The target is a protein tyrosine phosphatase from ticks (Ixodoidea), with the sequence: MDSSDEEVSGDYLKPATPLKIDWLDLSMFGYPDSVGLSGLPGCKFKDSWRDTAHDLEYLKLEDVSDVFVLCTRGELTLYRVPSLLTEYESHGITVHHHPFQDGTAPGIEQVLNILKEIGKVIEQGKRALVHCFGGLGRTGVVAACLLLNLDDGVTPEYVVRKVQELRGTRAIQTVKQYNFIHDFRSLRDMYLGDSDSKLATE

The starting binder is a nanobody (VHH), with the sequence: EVQLVESGGGLVQPGGSLRLSCAASDYFFFFAVLGWYRQAPGKGREFVAAIDRLGSTNYADSVKGRFTISRDNSKNTVYLQMNSLRAEDTAVYYCAASLRDGGDFNYWGQGTQVTVSS

Backbone model:
Amino acid sequence: MDSSDEEVSGDYLKPATPLKIDWLDLSMFGYPDSVGLSGLPGCKFKDSWRDTAHDLEYLKLEDVSDVFVLCTRGELTLYRVPSLLTEYESHGITVHHHPFQDGTAPGIEQVLNILKEIGKVIEQGKRALVHCFGGLGRTGVVAACLLLNLDDGVTPEYVVRKVQELRGTRAIQTVKQYNFIHDFRSLRDMYLGDSDSKLATE
Amino acid sequence: EVQLVESGGGLVQPGGSLRLSCAASDYFFFFAVLGWYRQAPGKGREFVAAIDRLGSTNYADSVKGRFTISRDNSKNTVYLQMNSLRAEDTAVYYCAASLRDGGDFNYWGQGTQVTVSS
């Protein structure tokens, strides 16, 4: 093998390929670059063979204080990061684990919990990361719902386009996901308008 | 049912200050647009101020520069700080909420009396 191509001394001192984080444009709400979207940090699957420690160090460099993990624990094992949640905590990153199945949409209560927790993070001036496996589909649904919740003046079609401009045309992947985004406001309003009476009877 | 509970009303002299509070349930409060309306005797309810989910504010012209609306999501409370009070500010003040910006306010508190009198 050609020894002239040997690695430069100090490879671990050079930045690895940074985890690709795309920041939602929330500047009109006073939160520029406060919510980032990415794929799975440390993922080891097919063409993605990432170093977990380097990805988490990059998140720290980007001042990410909180992560919203949409992957199931089975997916974390499958993609060779079974300890990711504890590794986040050991790097001082607060974990919000809200798993739901790939290709699906969350329940309305689940997404409202996610949005409320994200809201608390950004109100404190902190940065949040939202990720699933590819940073598409599930992550896209959460991002679209966040935009729909923050700005009643935008349409579901508009927010889907904004998320696709940011993460690519596959950022929303399934009919279930599109339908959930289009139904989000009606589901939210119905759920919240009835929540006290439902909770009181149970 | 959603409950909005006002407090902080009372009697105050012209030029004085008062802070109204309105508390709501944690889950409802976070997702609501919140506002204050007032109603003087023999008049209709009049918009005073609103604050959206992100803290963006809107005020009636009659109170701009004197009143400040704010929200504290950690306490599930919206506030109306009223400064430089005038006799015409005398009214019952109502906390109000909507789940949709630009929609009707559909959730109302019981009201708290503010009286500005020498």
């Amino acid at each position: 093998m050609d020894s002239s191509d040997e690695e430069v001394s100090g490879d671990y001192l050079k930045p690895a390929t940074p985890l690709k984080i795309d920041w939602l444009d929330l500047s009109m709400f006073g939160y520029p670059d406060s919510v980032g979207l990415s794929g799975l940090p440390g993922c080891k699957f097919k063409d993605s063979w990432r170093d977990t420690a380097h990805d988490l160090e990059y998140l720290k460099l980007e001042d990410v204080s909180d992560v919203f993990v949409l992957c199931t624990r089975g997916e974390l094992t499958l993609y060779r990061v079974p300890s990711l949640l504890t590794e986040y905590e050991s790097h001082g990153i607060t974990v919000h684990h809200h798993p739901f199945q790939d290709g699906t949409a969350p329940g309305i209560e689940q997404v409202l919990n996610i949005l409320k927790e994200i809201g608390k993070v950004i109100e404190q001036g902190k940065r949040a990361l939202v990720h699933c496996f590819g940073g598409l589909g599930r992550t896209g649904v959460v991002a679209a719902c966040l935009l729909l919740n923050l700005d009643d003046g935008v349409t579901p079609e508009y927010v889907v386009r904004k998320v696709q401009e940011l993460r690519g045309t596959r950022a929303i992947q399934t009919v279930k996901q599109y339908n959930f985004i289009h139904d989000f406001r009606s589901l939210r309003d119905m759920y919240l308008g009835d929540s006290d009476s439902k909770l009181a009877t149970e | 049912e959603v409950q909005l509970v006002e407090s902080g009303g009372g009697l105050v002299q012209p030029g004085g200050s008062l802070r109204l509070s309105c508390a709501a349930s944690d889950y409802f409060f976070f997702f609501a647009v919140l506002g204050w309306y007032r109603q003087a005797p023999g008049k209709g309810r009049e918009f005073v101020a609103a604050i959206d989910r992100l803290g963006s504010t809107n005020y009636a012209d009659s109170v701009k520069g004197r009143f400040t609306i704010s929200r504290d999501n950690s306490k599930n409370t919206v506030y109306l700080q009223m400064n430089s009070l005038r006799a015409e500010d005398t009214a019952v003040y109502y906390c109000a909420a909507s789940l949709r910006d630009g929609g009707d306010f559909n959730y109302w508190g019981q009201g708290t009396q503010v009286t500005v009198s020498s």

The site is largely helical. Target Leu112, Leu115, Leu150 and Leu192 offer a hydrophobic surface, accompanied by charged residues including Lys116, Glu123, Asp152, Arg188 and Asp189. All three binder loops, CDR1 to CDR3, reach it. Numbering is sequential along each chain and follows no antibody scheme.

The structures, and the effect of every change on binding, are computed rather than measured. Each mutant of the binder is made from the running best and compared with it.

The first mutant changes leucine 54 to valine in CDR2, where the leucine rests against target Phe29 and Leu150. This is predicted to stabilize the complex and is carried forward. Valine retains only the Phe29 contact, and binder Arg100 loses its packing against target Asp189, so the contacts do not explain the gain.

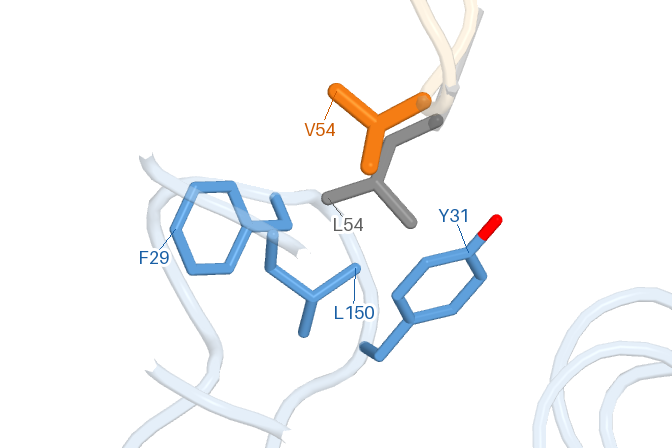
Leucine 54 (gray, old) to valine (orange, new), with target Phe29, Tyr31 and Leu150 in blue. Only one of the repeated predictions is pictured each time, with dashes for its possible hydrogen bonds; the text goes by what most predictions agree on, which may be fewer bonds.

In CDR3, aspartate 101 to leucine is combined with tyrosine 107 to phenylalanine. The aspartate lies against target Asp152 and hydrogen bonds to it through the backbone, while the tyrosine grazes target Gly193. The mutant comes out far behind in the prediction and is dropped. It cannot be placed reliably on the target, leaving the cause unknown.

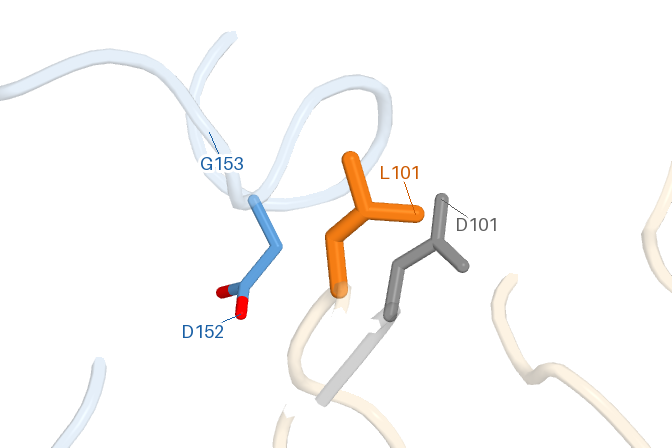
Aspartate 101 to leucine, with target Asp152 and Gly153.

Aspartate 101 to leucine, beside target Asp152, is next paired with glycine 103 to arginine, at a CDR3 position without persistent target contact. The modelled interface deteriorates sharply, and the running best stands. No dependable binding geometry emerges, and neither change can be blamed alone.

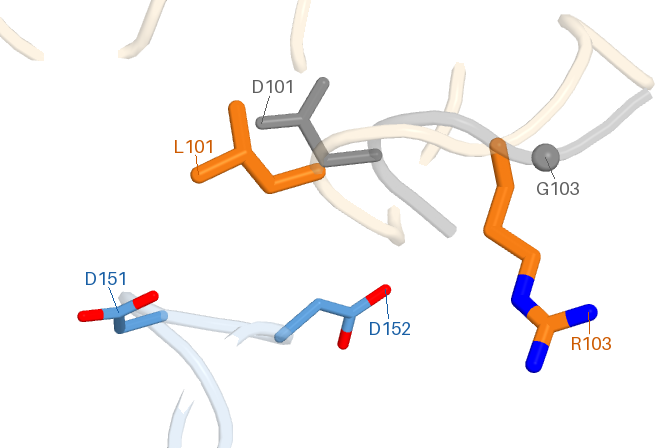
Aspartate 101 to leucine and glycine 103 to arginine, with target Asp151 and Asp152.

Another mutant joins aspartate 101 to leucine with leucine 34 to threonine, at a CDR1 position that does not steadily touch the target. It comes out ahead in the prediction, and both changes are kept. Leu101 preserves the backbone bond and packing with target Asp152, while Thr34 gains no partner. The binder shifts, bringing its Phe29 against target Leu115, Gly119 and Ile122 as its Tyr27 leaves target Leu112 and Asn113. Removing a negative charge beside Asp152 may help, but the preceding mutants show that this is not sufficient.

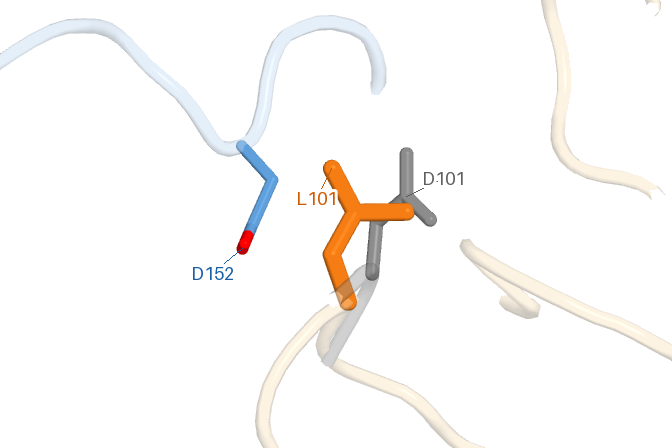
Aspartate 101 to leucine, with target Asp152.

Within CDR1, tyrosine 27 to phenylalanine accompanies phenylalanine 29 to leucine. Tyr27 touches target Leu192, while binder Phe29 sits among target Leu115, Gly119, Ile122, Glu123, Leu146 and Leu150. The pair is predicted to destabilize the complex greatly and is discarded. The binder's placement becomes uncertain, perhaps because leucine cannot fill the space occupied by the ring at 29.

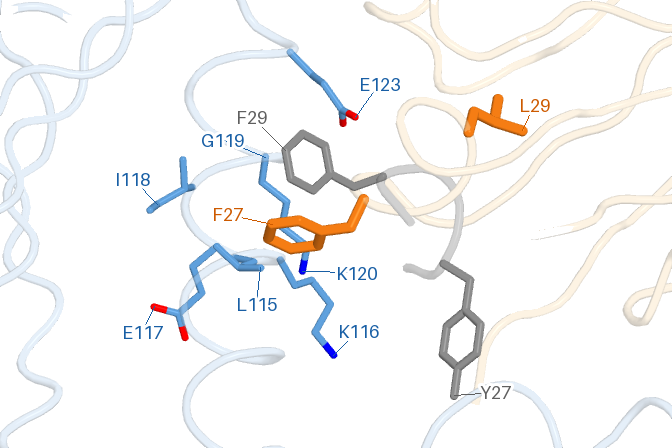
Phenylalanine 29 to leucine and tyrosine 27 to phenylalanine, overlaid on the earlier pose, with target Leu115, Lys116, Gly119 and Glu123.

Tyrosine 27 to phenylalanine is then tried with tyrosine 107 to phenylalanine. Both tyrosines meet target Leu192, the former by packing and the latter by a hydrogen bond to its backbone. The modelled interface improves, making this the running best. Both phenylalanines lie against Leu192, although binder Asp26 loses its salt bridge to target Lys116. The rings seem to suit this nonpolar side chain without needing their hydroxyls.

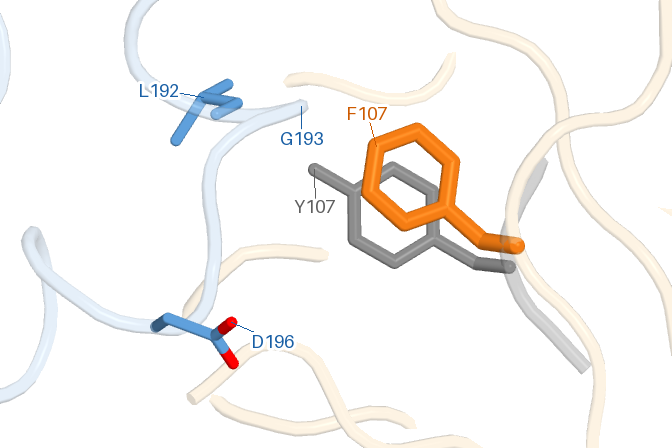
Tyrosine 107 to phenylalanine, with target Leu192, Gly193 and Asp196.

The next mutant changes leucine 99 to isoleucine and arginine 100 to glutamine in CDR3. Leu99 contacts target Asp189 and Leu192; Arg100 touches target Arg185 and forms a salt bridge with Asp189, close to the like charge of Arg188. The prediction puts this mutant far behind, and it is set aside. Ile99 keeps the leucine's partners and adds Arg188, while Gln100 hydrogen bonds to Asp189. Losing the salt bridge plausibly outweighs any relief from repulsion, though isoleucine's branching could also matter.

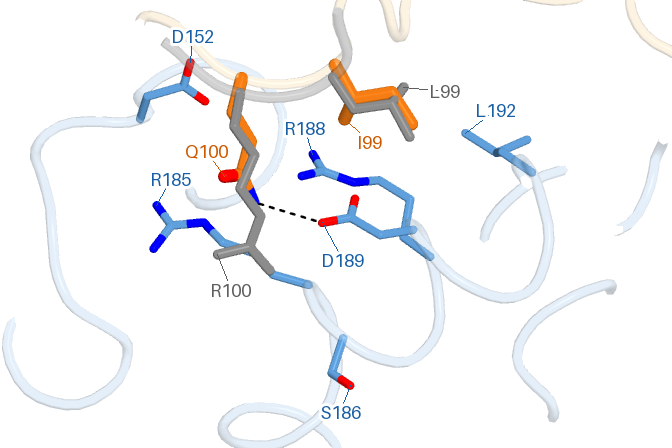
Leucine 99 to isoleucine and arginine 100 to glutamine, with target Arg185, Arg188, Asp189 and Leu192.

In CDR1, the reversion of phenylalanine 27 to tyrosine comes with valine 33 to arginine. Phe27 leans on target Leu192, and Val33 has no regular target partner. Together the changes are predicted to stabilize the complex, and both are retained. Tyr27 still meets Leu192 and Arg33 makes no lasting contact, so the interface offers no evident explanation.

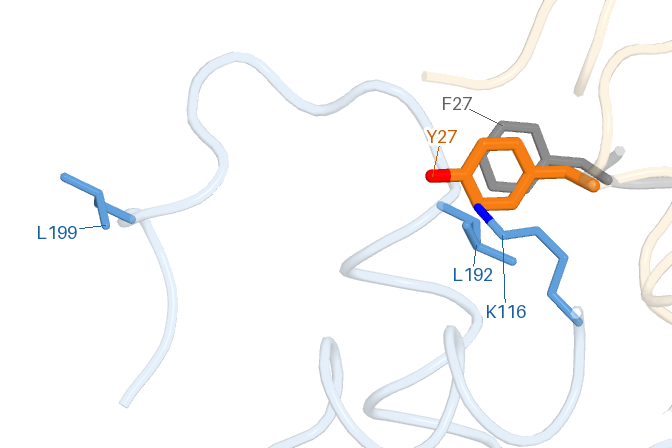
Phenylalanine 27 to tyrosine, with target Lys116, Leu192 and Leu199.

Tyrosine 27 to methionine and phenylalanine 107 to serine alter rings that touch target Leu192, with Phe107 also reaching Gly193. The modelled interface deteriorates severely, and neither change is kept. The binder finds no convincing orientation, which suggests that aromatic packing around Leu192 helps to seat it.

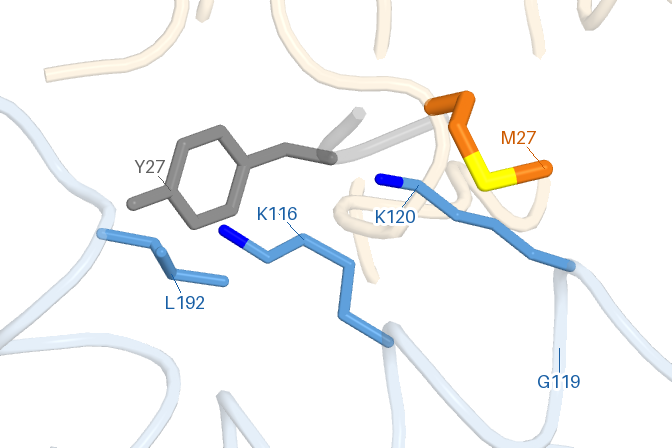
Tyrosine 27 to methionine, overlaid on the earlier pose, with target Lys116, Gly119, Lys120 and Leu192.

Arginine 53 to lysine in CDR2 is paired with phenylalanine 107 to isoleucine. Arg53 lies against target Phe29 and Leu150 and hydrogen bonds to the backbone of Asn149 and Leu150; Phe107 covers target Leu192 and Gly193. This mutant comes out far behind in the prediction and is dropped. In a shifted pose, Lys53 keeps only the Asn149 bond and Leu150 packing, and Ile107 has no stable contact. Arginine's broader hydrogen bonding group, the ring's reach, or both may be missed.

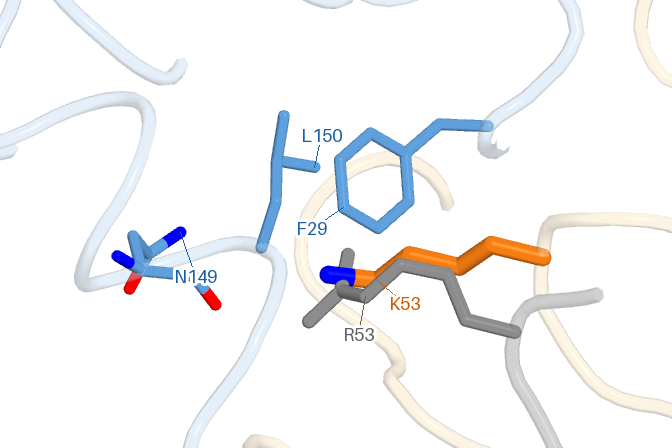
Arginine 53 to lysine, with target Phe29, Asn149 and Leu150.

Serine 56 to glutamate changes a CDR2 residue with no consistent target contact. It is predicted to destabilize the complex markedly, so serine stays. There is no trustworthy pose from which to explain the effect.

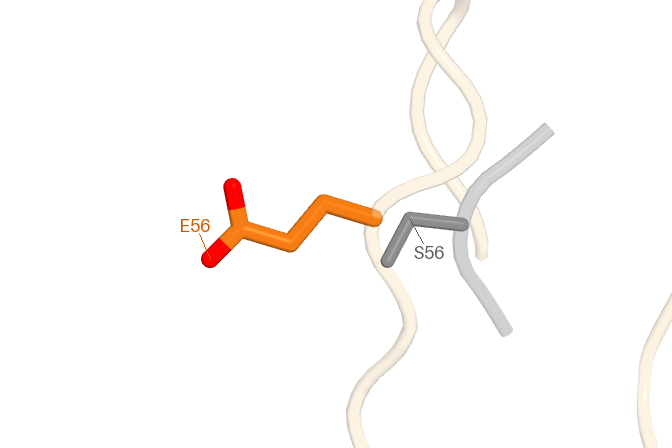
Serine 56 to glutamate, with no target residue near enough to draw.

In CDR3, leucine 101 to valine and phenylalanine 107 to asparagine replace side chains resting on target Asp152 and on target Leu192 and Gly193, respectively. The mutant comes out behind in the prediction, and the running best is unchanged. Val101 holds the backbone bond but loses the packing, and Asn107 only brushes Leu192. Reduced nonpolar coverage of Leu192 is a likely cost, though it is not isolated here.

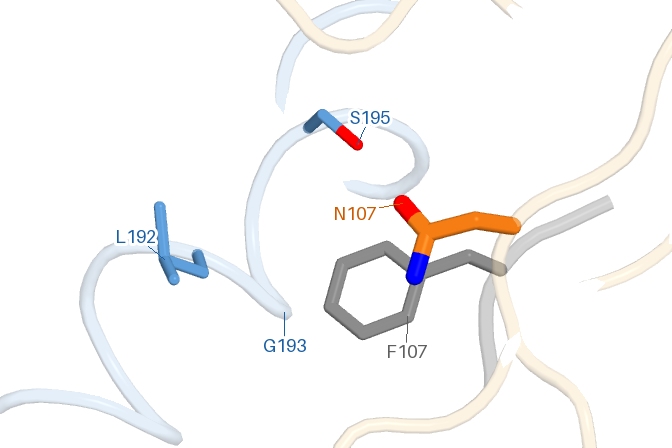
Phenylalanine 107 to asparagine, with target Leu192, Gly193 and Ser195.

Tyrosine 27 to proline is a single change at the CDR1 contact with target Leu192. The modelled interface deteriorates greatly, and tyrosine is retained. No reliable arrangement of the complex is found. Proline removes the aromatic ring and restricts the backbone, either of which could unsettle the loop.

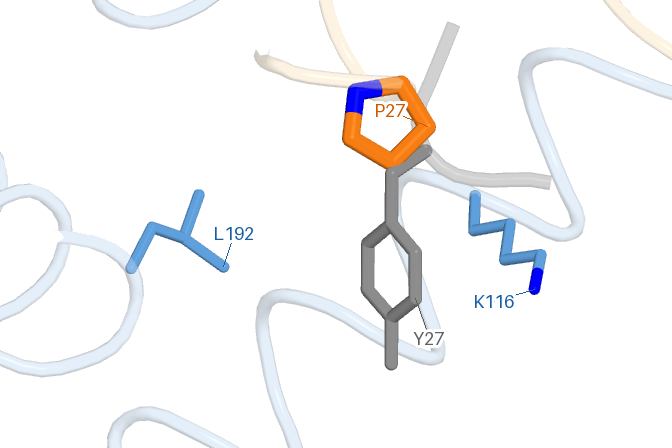
Tyrosine 27 to proline, with target Lys116 and Leu192.

Phenylalanine 29 to leucine is now combined with leucine 99 to arginine. Binder Phe29 nestles among target Leu115, Gly119, Ile122, Leu146 and Leu150, and Leu99 meets target Asp189 and Leu192. A large destabilization is predicted, and the mutant is discarded. Its position on the target is unresolved. Both mutants carrying Leu29 fare poorly, consistent with a need for a ring there, but each has a second change.

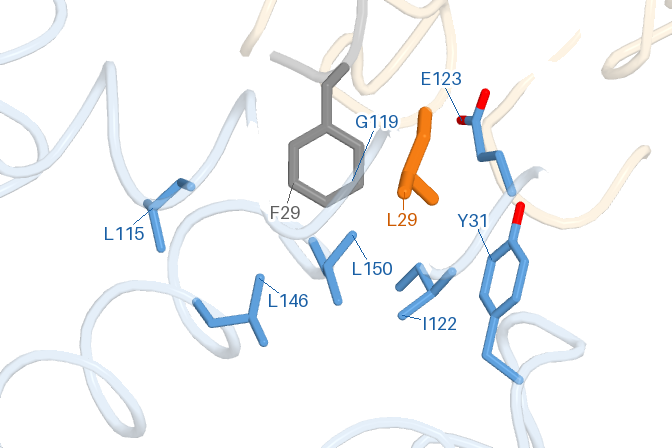
Phenylalanine 29 to leucine, with target Leu115, Gly119, Ile122, Leu146 and Leu150.

Phenylalanine 29 to tryptophan, in the same hydrophobic patch, is tried with leucine 101 to asparagine, where the leucine lies against target Asp152. The pair comes out ahead in the prediction and becomes the running best. Trp29 hydrogen bonds to target Tyr31 and contacts Leu115, Gly119, Glu123 and Leu150, while Asn101 keeps just the backbone bond. Binder Glu1 and Val2 gain contacts with target Gly193 and Leu192, respectively, and binder Asp26 switches its salt bridge from target Lys120 to Lys116. The indole may suit this patch by combining a broad face with a hydrogen bond donor, although the gain belongs to the pair.

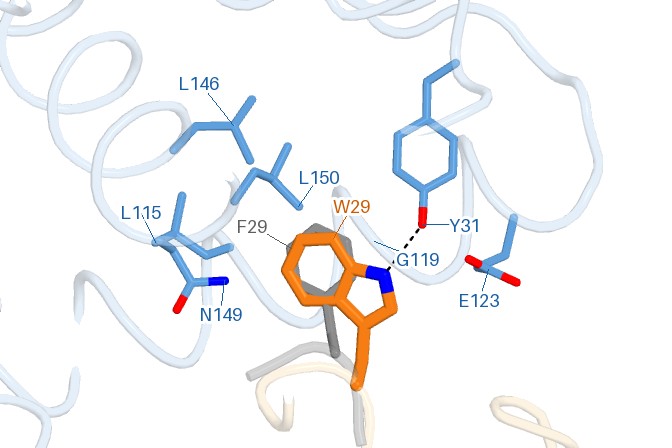
Phenylalanine 29 to tryptophan, with target Tyr31, Leu115, Gly119, Glu123 and Leu150.

Tryptophan 29 to glycine is coupled with phenylalanine 30 to tyrosine. Trp29 has the contacts just described, and Phe30 lies against target Leu112, Leu115, Lys116, Asn149 and Leu192. The modelled interface deteriorates steeply, and neither change is adopted. Gly29 scarcely reaches Asn149, while Tyr30 bonds to the Leu112 backbone but loses Leu115 and Asn149. Binder Tyr27 moves from target Leu112, Asn113 and Tyr191, which it touches in the running best, to Gly119, Lys120 and Glu123. The loop probably rearranges around the space that the indole vacates.

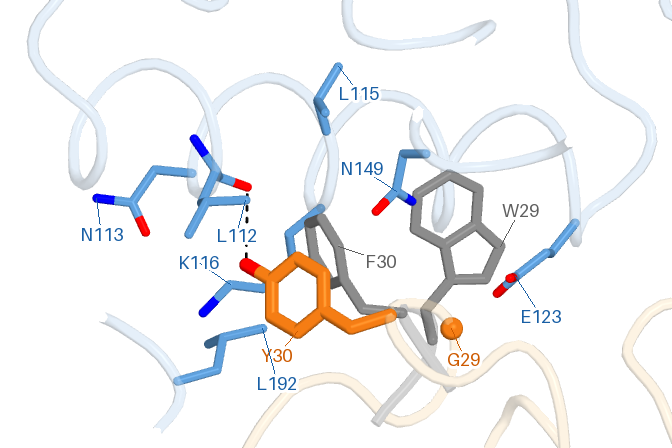
Phenylalanine 30 to tyrosine and tryptophan 29 to glycine, with target Leu112, Leu115, Lys116, Asn149 and Leu192.

The best design overall differs from the start by Trp29, Arg33, Thr34, Val54, Asn101 and Phe107. It comes out far ahead of the starting nanobody in the prediction, with a confidently modelled interface.

Its sequence is: EVQLVESGGGLVQPGGSLRLSCAASDYFWFFARTGWYRQAPGKGREFVAAIDRVGSTNYADSVKGRFTISRDNSKNTVYLQMNSLRAEDTAVYYCAASLRNGGDFNFWGQGTQVTVSS

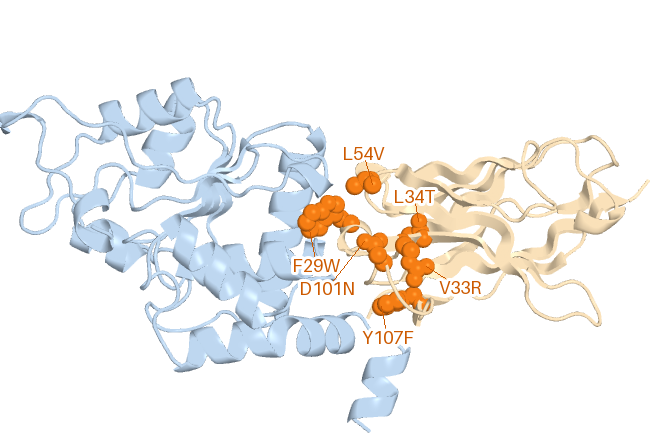
The final complex, with the target pale blue, the binder pale orange and the changed side chains as orange spheres.

Against this target, the predictions favor aromatic binder side chains over the hydrophobic helices: tryptophan at 29 near target Tyr31 and Leu115, phenylalanine at 30, and rings at 27 and 107 around target Leu192. They also favor keeping binder Arg53 against the target backbone at Asn149, and binder Leu99 and Arg100 at target Asp189. Position 101 bonds to target Asp152 through its backbone and accepts leucine or asparagine, depending on the accompanying changes.

The predictions disfavor mutants that lose the aromatic ring at 27, 29 or 107, replace either of those arginines, or place glutamate at 56. Most of these preferences rest on paired changes, and a change that falls behind with one partner can come out ahead with another.